Mutating a nanobody against a DUF86 domain-containing protein

The target, a DUF86 domain-containing protein from Methanosarcinales: MPKKRDINLFFADILEAIDKIKEYTHGMGYEEFIRDKKTQDAVVRNLEIIGEAAKNIPDDVKEKYPEVNWKAITGMRDKLIHEYFGVSNPIVWETIAGDIPAFEAQIKEILETGKNTEVKGTLKSLRQKAEALGLTEEDVEKEIKAHRRKNEIRGFGMGTL

The starting nanobody, numbered sequentially rather than by an antibody scheme: QVQLQESGGGLVQAGGSLRLSCAASERSFSINVMGWFRQAPGREREFLAQITSVLGITYYAESVKDRTTISRDNAKNTVYLEMNNLNADDTGIYFCAAGSRGAGTGPEYYDYWGQGTQVTVSS

Predicted structure:
């Protein structure tokens, strides 16, 4: 089984949990948030899911992206819960309003960079095969265009809050 | 109302470093990110770096990321900017800013601004 199967699998649970936080707090301001216990609990659960999913990312993957503060993400629960005061809803709000969008942007940039590297690797493989088969560069370019259309990502990762 | 106060500006020789501080007068739930901008005369404010309030997630402008570090001390409500290998193009007014959003880098994402501190790099 390939060891580099799909970086998307490591980040899928993180992005899903972020999307749920966005859905649950859509159109909500701070004052509404602190009065809505169900939403608070749902948000905290998804923040814990994010931290746990980040713990499951292999260390060799994390080492490729040192710009991400993996220790902060995996230890996020400790920042949200004070030993004597319980969950701090102001800190939860600060986290989902500032830190989570910033982390999402980092993850989406990582995924976009990975797709560009995959495209470059695919071009090398296609050219090697074309040489072995005697195909022209025009034939290779047609396959490249077909591959790009199949895998094109619209700008979801960096453009919206 | 939150007030931001920059310090640490002044005259620096080319090839040198700057170290700026920005103290916020209070912690506020509406301050979810703090950042640094700069402005040369006749130019628009240029984003340099930002840091988020809880997890300390950083983001840097591509043009300066290899020589710039943003950090924070939550106990002091203070954010720091270090920049190395300065040149004449780094001359300008450096502004601390604070805002309620963590995903945008334009000035429109920042609600509070300091007065700015002048940094001048001698050639």
């Amino acid at each position: 089984m390939p060891k580099k199967r799909d970086i998307n699998l490591f980040f899928a649970d993180i992005l899903e949990a972020i999307d749920k936080i966005k859905e649950y707090t859509h159109g909500m301001g701070y004052e509404e948030f602190i009065r809505d216990k169900k939403t608070q609990d749902a948000v905290v659960r998804n923040l814990e899911i994010i931290g746990e999913a980040a713990k499951n990312i292999p260390d060799d993957v994390k080492e490729k992206y040192p710009e991400v503060n993996w220790k902060a993400i995996t230890g996020m629960r400790d920042k949200l819960i004070h030993e004597y005061f319980g969950v701090s809803n102001p800190i939860v709000w600060e986290t989902i309003a500032g830190d989570i969008p910033a982390f999402e942007a980092q993850i989406k940039e990582i995924l976009e960079t990975g797709k560009n590297t995959e495209v470059k690797g695919t071009l090398k493989s296609l050219r090697q095969k074309a040489e072995a088969l005697g195909l022209t560069e025009e034939d290779v370019e047609k396959e490249i265009k077909a591959h790009r259309r199949k895998n094109e990502i619209r700008g979801f990762g960096m453009g919206t809050l | 109302q939150v007030q931001l106060q920059e310090s640490g500006g002044g005259l620096v020789q080319a090839g040198g470093s700057l170290r700026l501080s920005c103290a916020a007068s209070e912690r506020s739930f509406s301050i979810n990110v703090m950042g640094w901008f700069r402005q040369a005369p006749g130019r628009e404010r240029e984003f340099l770096a930002q840091i988020t309030s809880v997890l300390g997630i950083t983001y840097y402008a591509e043009s300066v990321k290899d020589r710039t570090t943003i950090s924070r001390d939550n106990a002091k409500n203070t954010v720091y900017l270090e920049m190395n290998n300065l040149n004449a193009d780094d001359t300008g007014i450096y502004f601390c800013a604070a805002g309620s959003r963590g995903a945008g880098t334009g000035p429109e994402y920042y609600d509070y601004w300091g007065q700015g501190t002048q940094v001048t790099v001698s050639s």

All structures and outcomes here were computed predictions, and none was tested at the bench.

1. We begin in the binder's CDR3, with p.Ala103Gly and p.Thr105Val. Their predicted status was improved affinity over the starting design. Ala103 had rested against the target's Pro101, whereas glycine only grazed target Pro101, Ala102 and Ala105. Neither threonine nor valine at binder position 105 held a steady contact. The contacts therefore did not explain the gain, and neither mutation could be credited alone. Both were carried forward in the new parent, the design to beat.

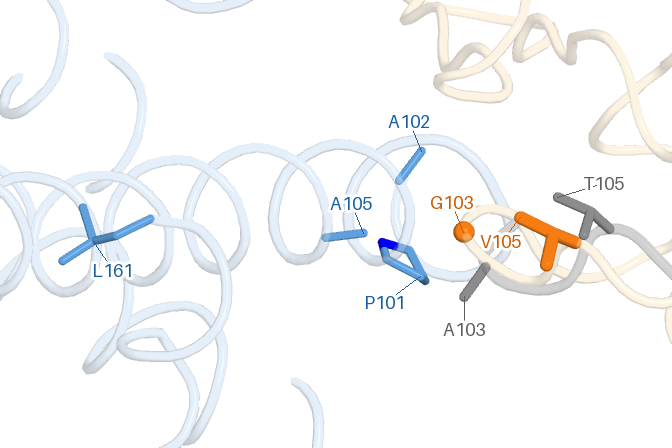
The p.Ala103Gly and p.Thr105Val mutations near target Pro101, Ala102 and Ala105, with old side chains gray, new ones orange and target residues blue. In every panel, a dashed line is a polar contact in that particular model; the text goes by what most predictions agree on, which may be fewer bonds.

2. What p.Arg101Gly, also in CDR3, did to predicted binding was weaken it. The arginine had only brushed the target's Ala97, and glycine made no lasting contact. The binder shifted, its Ser53 gained a hydrogen bond to target Glu94, and its Gly102 lost a backbone-to-backbone hydrogen bond with Ala97. A further glycine may have loosened the loop that presented this bond. The parent kept its arginine.

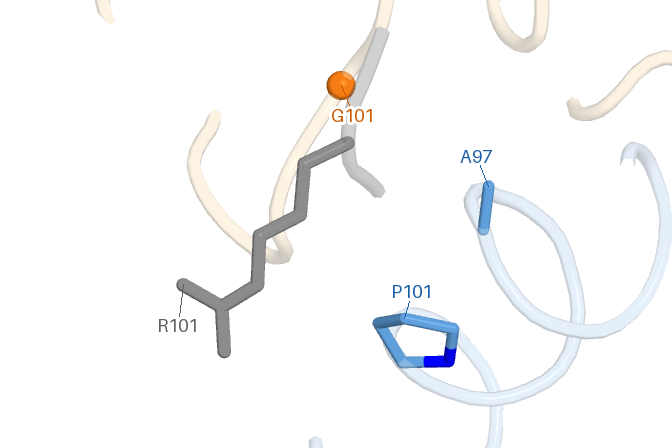
The p.Arg101Gly mutation, with target Ala97 and Pro101.

3. The CDR2 pair p.Thr52Leu and p.Gly56Arg was a predicted loss for binding. Thr52 had lain against the target's Gly98 and Asp99 and hydrogen-bonded to Asp99. Leucine touched both and reached target Ala102, but had no hydroxyl for the bond. At position 56, a glycine that skimmed target Asn69 and Asp99 became a positive charge near target Lys79. Either the missing bond or the repulsion could have outweighed new contacts by the binder's Phe29 and Tyr59. Both mutations were dropped.

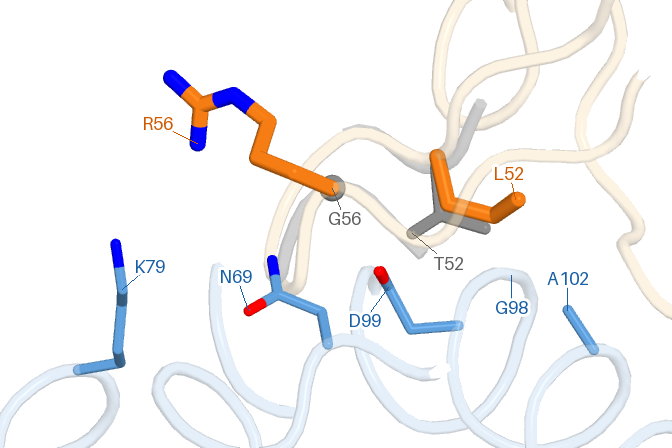
The p.Thr52Leu and p.Gly56Arg mutations, with target Asn69, Lys79, Gly98, Asp99 and Ala102.

4. For p.Ser100Thr in CDR3, the computed annotation was affinity-neutral. Serine and threonine alike made only glancing contact with the target's Ala97, so the added methyl group apparently had little to engage. The binder moved and its Ser53 picked up a hydrogen bond to target Glu94, without evident benefit. The parent stood.

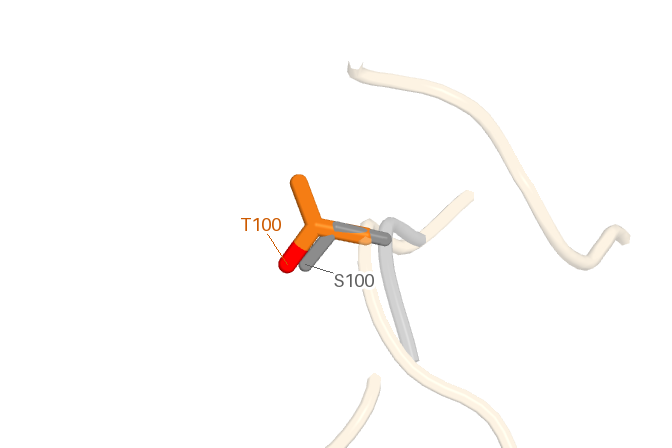
The p.Ser100Thr mutation, with no target residue near enough to draw.

5. With p.Leu55Ile in CDR2, the parent's predicted affinity was essentially retained. Leucine had contacted the target's Met76 and Asp99, with a backbone hydrogen bond to Asp99. Isoleucine preserved all this and added target Ala72 and Ile73. Elsewhere in the binder, Gly56 gained a backbone bond to Asp99 and Phe29 lost touch with target Glu94. This largely hydrophobic patch seemed content with either isomer, and leucine stayed.

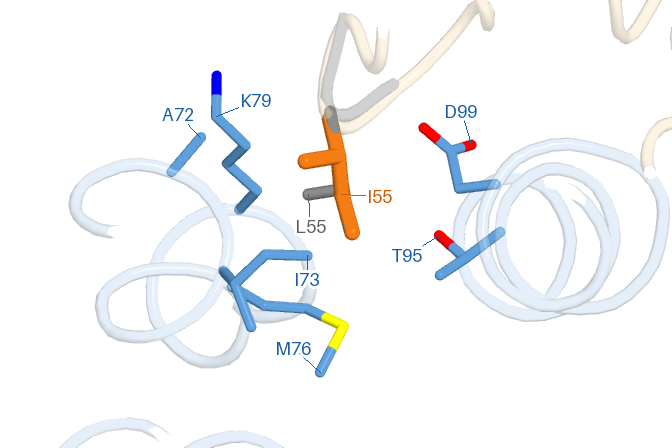
The p.Leu55Ile mutation among target Ala72, Ile73, Met76 and Asp99.

6. What p.Val54Tyr did next door was weaken modelled binding. Valine had nestled against the target's Lys79, Ile91 and Glu94 while its backbone hydrogen-bonded to target Asp99. Tyrosine kept only Lys79 and Ile91, and the binder's Phe29 also lost Glu94. The rigid ring was probably too bulky to let the backbone settle against Asp99. Valine was kept.

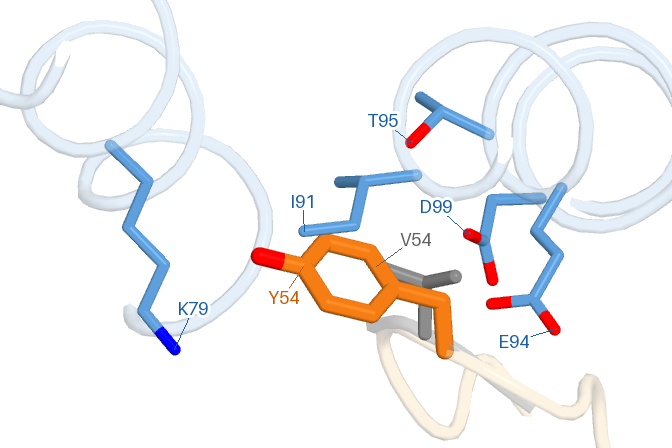
The p.Val54Tyr mutation, with target Lys79, Ile91, Glu94 and Asp99.

7. At the same position, p.Val54Gln was predicted to be binding-neutral. Glutamine preserved valine's contacts, including the backbone bond to target Asp99, and added a hydrogen bond to target Glu94. The binder's Leu55 also gained a backbone bond to target Asn69. A flexible chain apparently fitted where the ring had not, though new hydrogen bonds often just repay the cost of displacing water. The parent was unchanged.

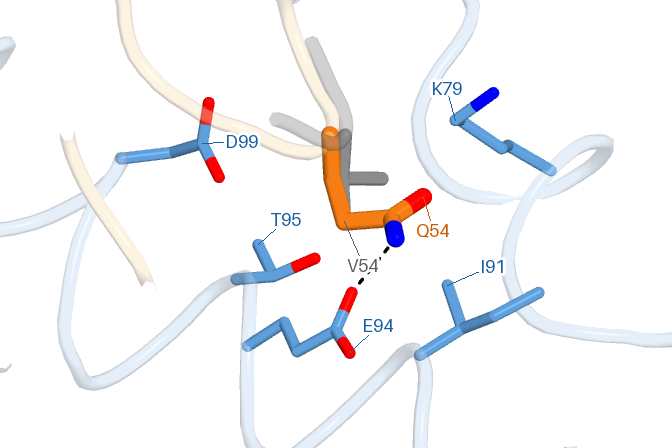
The p.Val54Gln mutation, with target Lys79, Ile91, Glu94 and Asp99.

8. Moving to CDR1, the computed annotation for p.Asn32Lys was affinity-reducing. Asparagine had leaned on the target's Ala97, and lysine spread across Glu94, Ala97 and Gly98. It formed no salt bridge with Glu94, however, so a long, charged side chain may have been confined without compensation. The mutation was set aside.

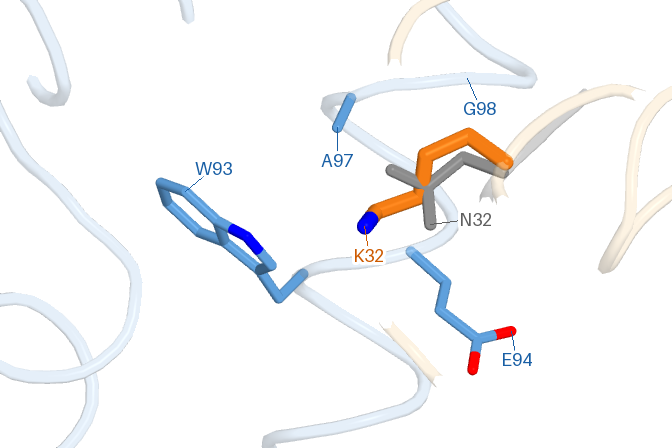
The p.Asn32Lys mutation, with target Glu94, Ala97 and Gly98.

9. The predicted status of p.Phe29Thr, also in CDR1, was improved affinity over the parent. Phenylalanine had met the target's Tyr30, Pro90 and Glu94, while threonine met only Tyr30 and Pro90. A smaller side chain may have seated more comfortably, but the contacts alone did not account for the improvement. Thr29 joined the parent.

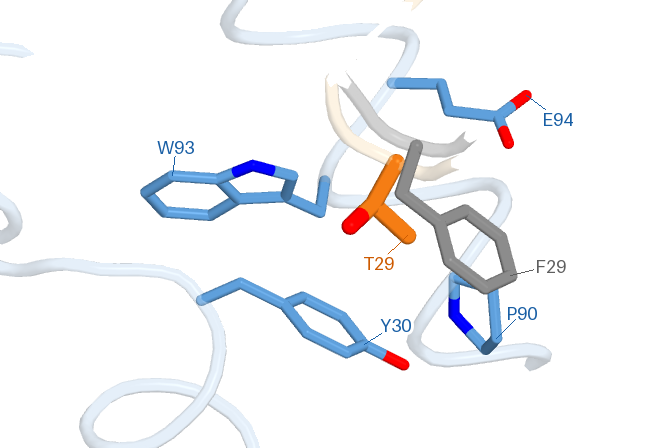
The p.Phe29Thr mutation, with target Tyr30, Pro90 and Glu94.

10. What p.Ser53Thr in CDR2 did to predicted binding was weaken it severely. Serine had made only faint contact with the target's Glu94 and Asp99, yet the threonine variant could not be placed on the target reliably. Branching here might have crowded the site or distorted the loop, although no dependable structure was available to confirm it. Serine remained.

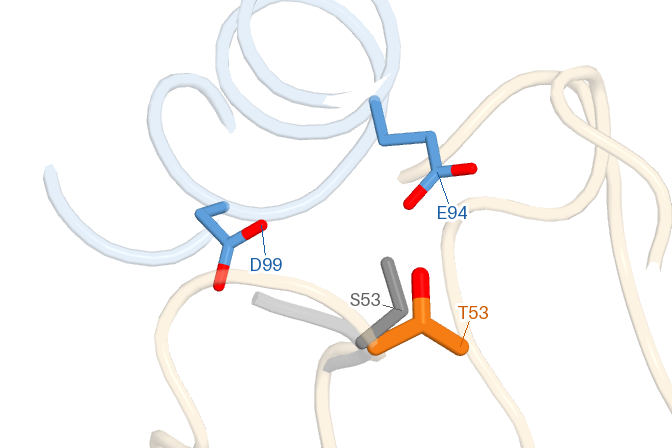
The p.Ser53Thr variant laid onto the parent's pose, with target Glu94 and Asp99.

11. Back in CDR1, p.Asn32Thr was a predicted gain for binding. In this parent, asparagine touched the target's Glu94 and Ala97, and threonine touched the same residues, so no new partner explained the result. Taken with the lysine trial, it suggested that a compact, uncharged side chain suited this stretch of target helix. Thr32 was carried forward.

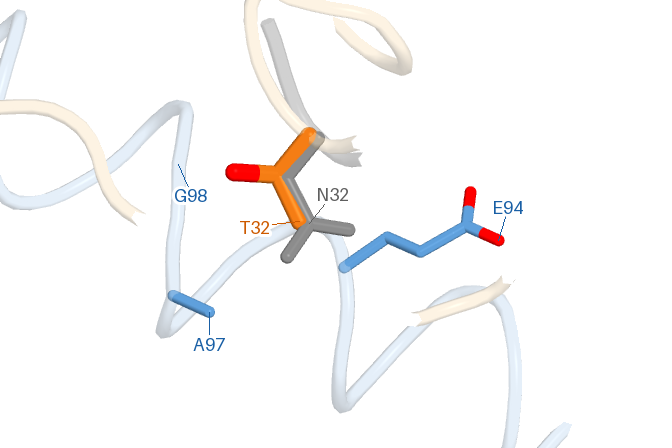
The p.Asn32Thr mutation, with target Glu94, Ala97 and Gly98.

12. The modelled annotation for the neighbouring p.Val33Gln was affinity-reducing. Valine had just grazed the target's Gly98, and glutamine found no consistent partner. In the binder, Thr32 gained contact with Gly98, but Thr52 lost it and Thr29 came away from target Tyr30. Valine may thus have mattered by supporting the surrounding loops, and it was retained.

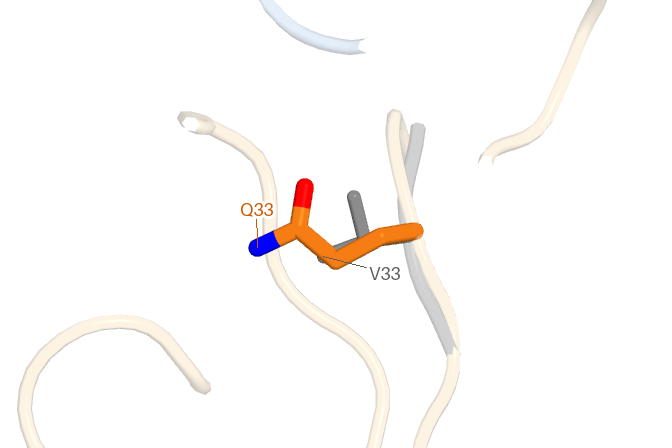
The p.Val33Gln mutation, with the old binder laid onto the new pose and no target residue near enough to draw.

13. With p.Ser28Lys in CDR1 and p.Gly103Asp in CDR3, predicted affinity was diminished versus the parent. Lysine, like serine, only skimmed the target's Glu94. Aspartate kept glycine's light touch on target Pro101, but traded Ala102 and Ala105 for equally faint contacts with target Gly159 and Thr160. The binder's Ser53 gained a hydrogen bond to Glu94. Neither new charge formed a salt bridge, and either could have been responsible. Neither was adopted.

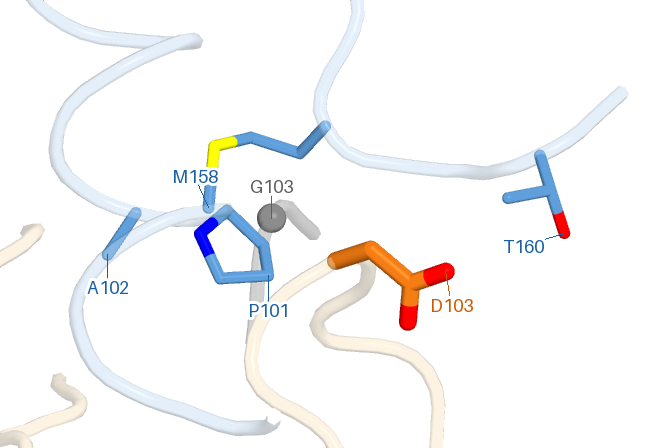
The p.Gly103Asp mutation, with target Pro101, Ala102, Met158 and Thr160.

14. Together, p.Thr32Phe in CDR1 and p.Thr52Val in CDR2 were expected to weaken binding drastically. Thr32 had sat against the target's Glu94 and Ala97, and Thr52 against Gly98 and Asp99. The variant yielded no trustworthy complex. Phenylalanine may have been too large, and valine lacked the hydroxyl that had bonded to Asp99, but their effects could not be separated. Both threonines stayed.

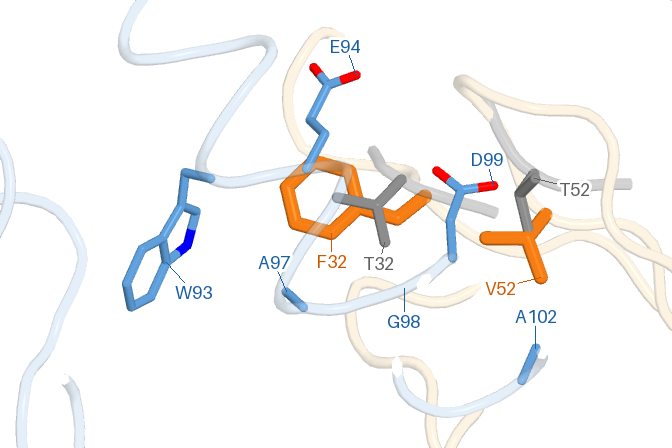
The p.Thr32Phe and p.Thr52Val mutations, with target Glu94, Ala97, Gly98 and Asp99.

15. In CDR1, p.Arg27Lys was binding-neutral in the prediction. Arginine had formed a salt bridge with the target's Glu94, whereas lysine kept the charge but made no stable contact. The bridge apparently contributed little, as is common for ion pairs exposed to water. The parent kept Arg27.

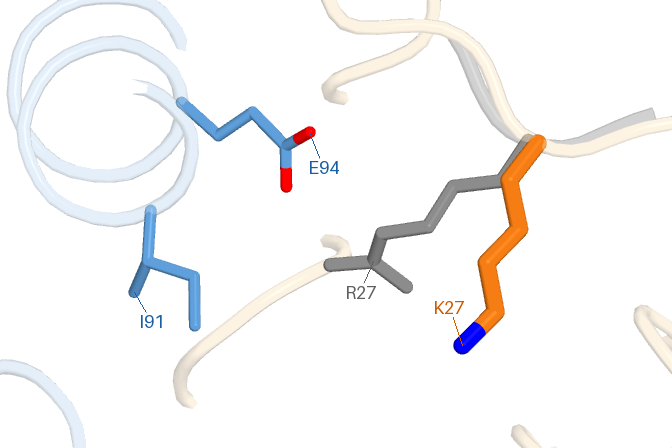
The p.Arg27Lys mutation, with target Ile91 and Glu94.

The best design overall was thus the one from trial 11, carrying p.Phe29Thr, p.Asn32Thr, p.Ala103Gly and p.Thr105Val. It was predicted to bind far better than the starting nanobody, with a confidently modelled interface.

Its sequence: QVQLQESGGGLVQAGGSLRLSCAASERSTSITVMGWFRQAPGREREFLAQITSVLGITYYAESVKDRTTISRDNAKNTVYLEMNNLNADDTGIYFCAAGSRGGGVGPEYYDYWGQGTQVTVSS

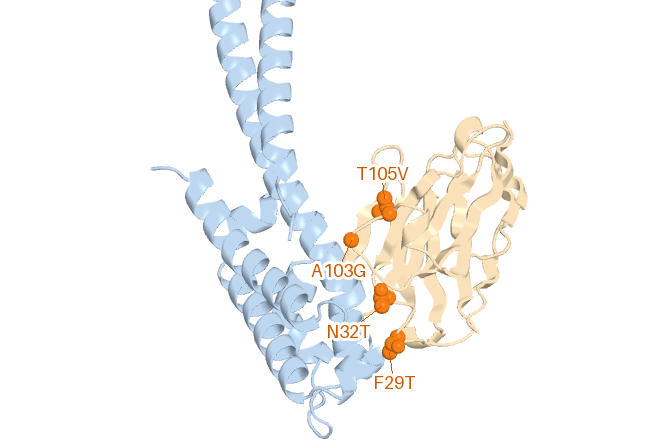
The whole final complex, with the target pale blue, the binder pale orange and side chains that differ from the start as orange spheres.

So what did this target want? The predictions favored a CDR2 gathered around target Asp99, with hydrogen bonds from the binder's Thr52 and from the backbone at positions 54 and 55. They supported valine or glutamine at 54, beside target Ile91 and Glu94, and leucine or isoleucine at 55, against target Ala72 and Met76. The binder's Ile57, never varied, covered target Ala102 and Phe103.

In CDR1, they favored compact threonines at 29, facing target Tyr30 and Pro90, and at 32, facing Glu94 and Ala97, while the Arg27 salt bridge looked dispensable. In CDR3, they favored Gly103 and Val105 as a pair, and keeping Arg101, perhaps to support the backbone bond from binder Gly102 to target Ala97.

In the binder, the predictions argued against tyrosine at 54, lysine at 32, glutamine at 33 and especially threonine in place of Ser53. Less certainly, because these came in pairs, they discouraged losing the Thr52 hydroxyl, putting a ring at 32, or adding charges at 28, 103 or, near target Lys79, 56. On this surface, the models favored modest side chains and intact bonds to Asp99 over simply making more contacts.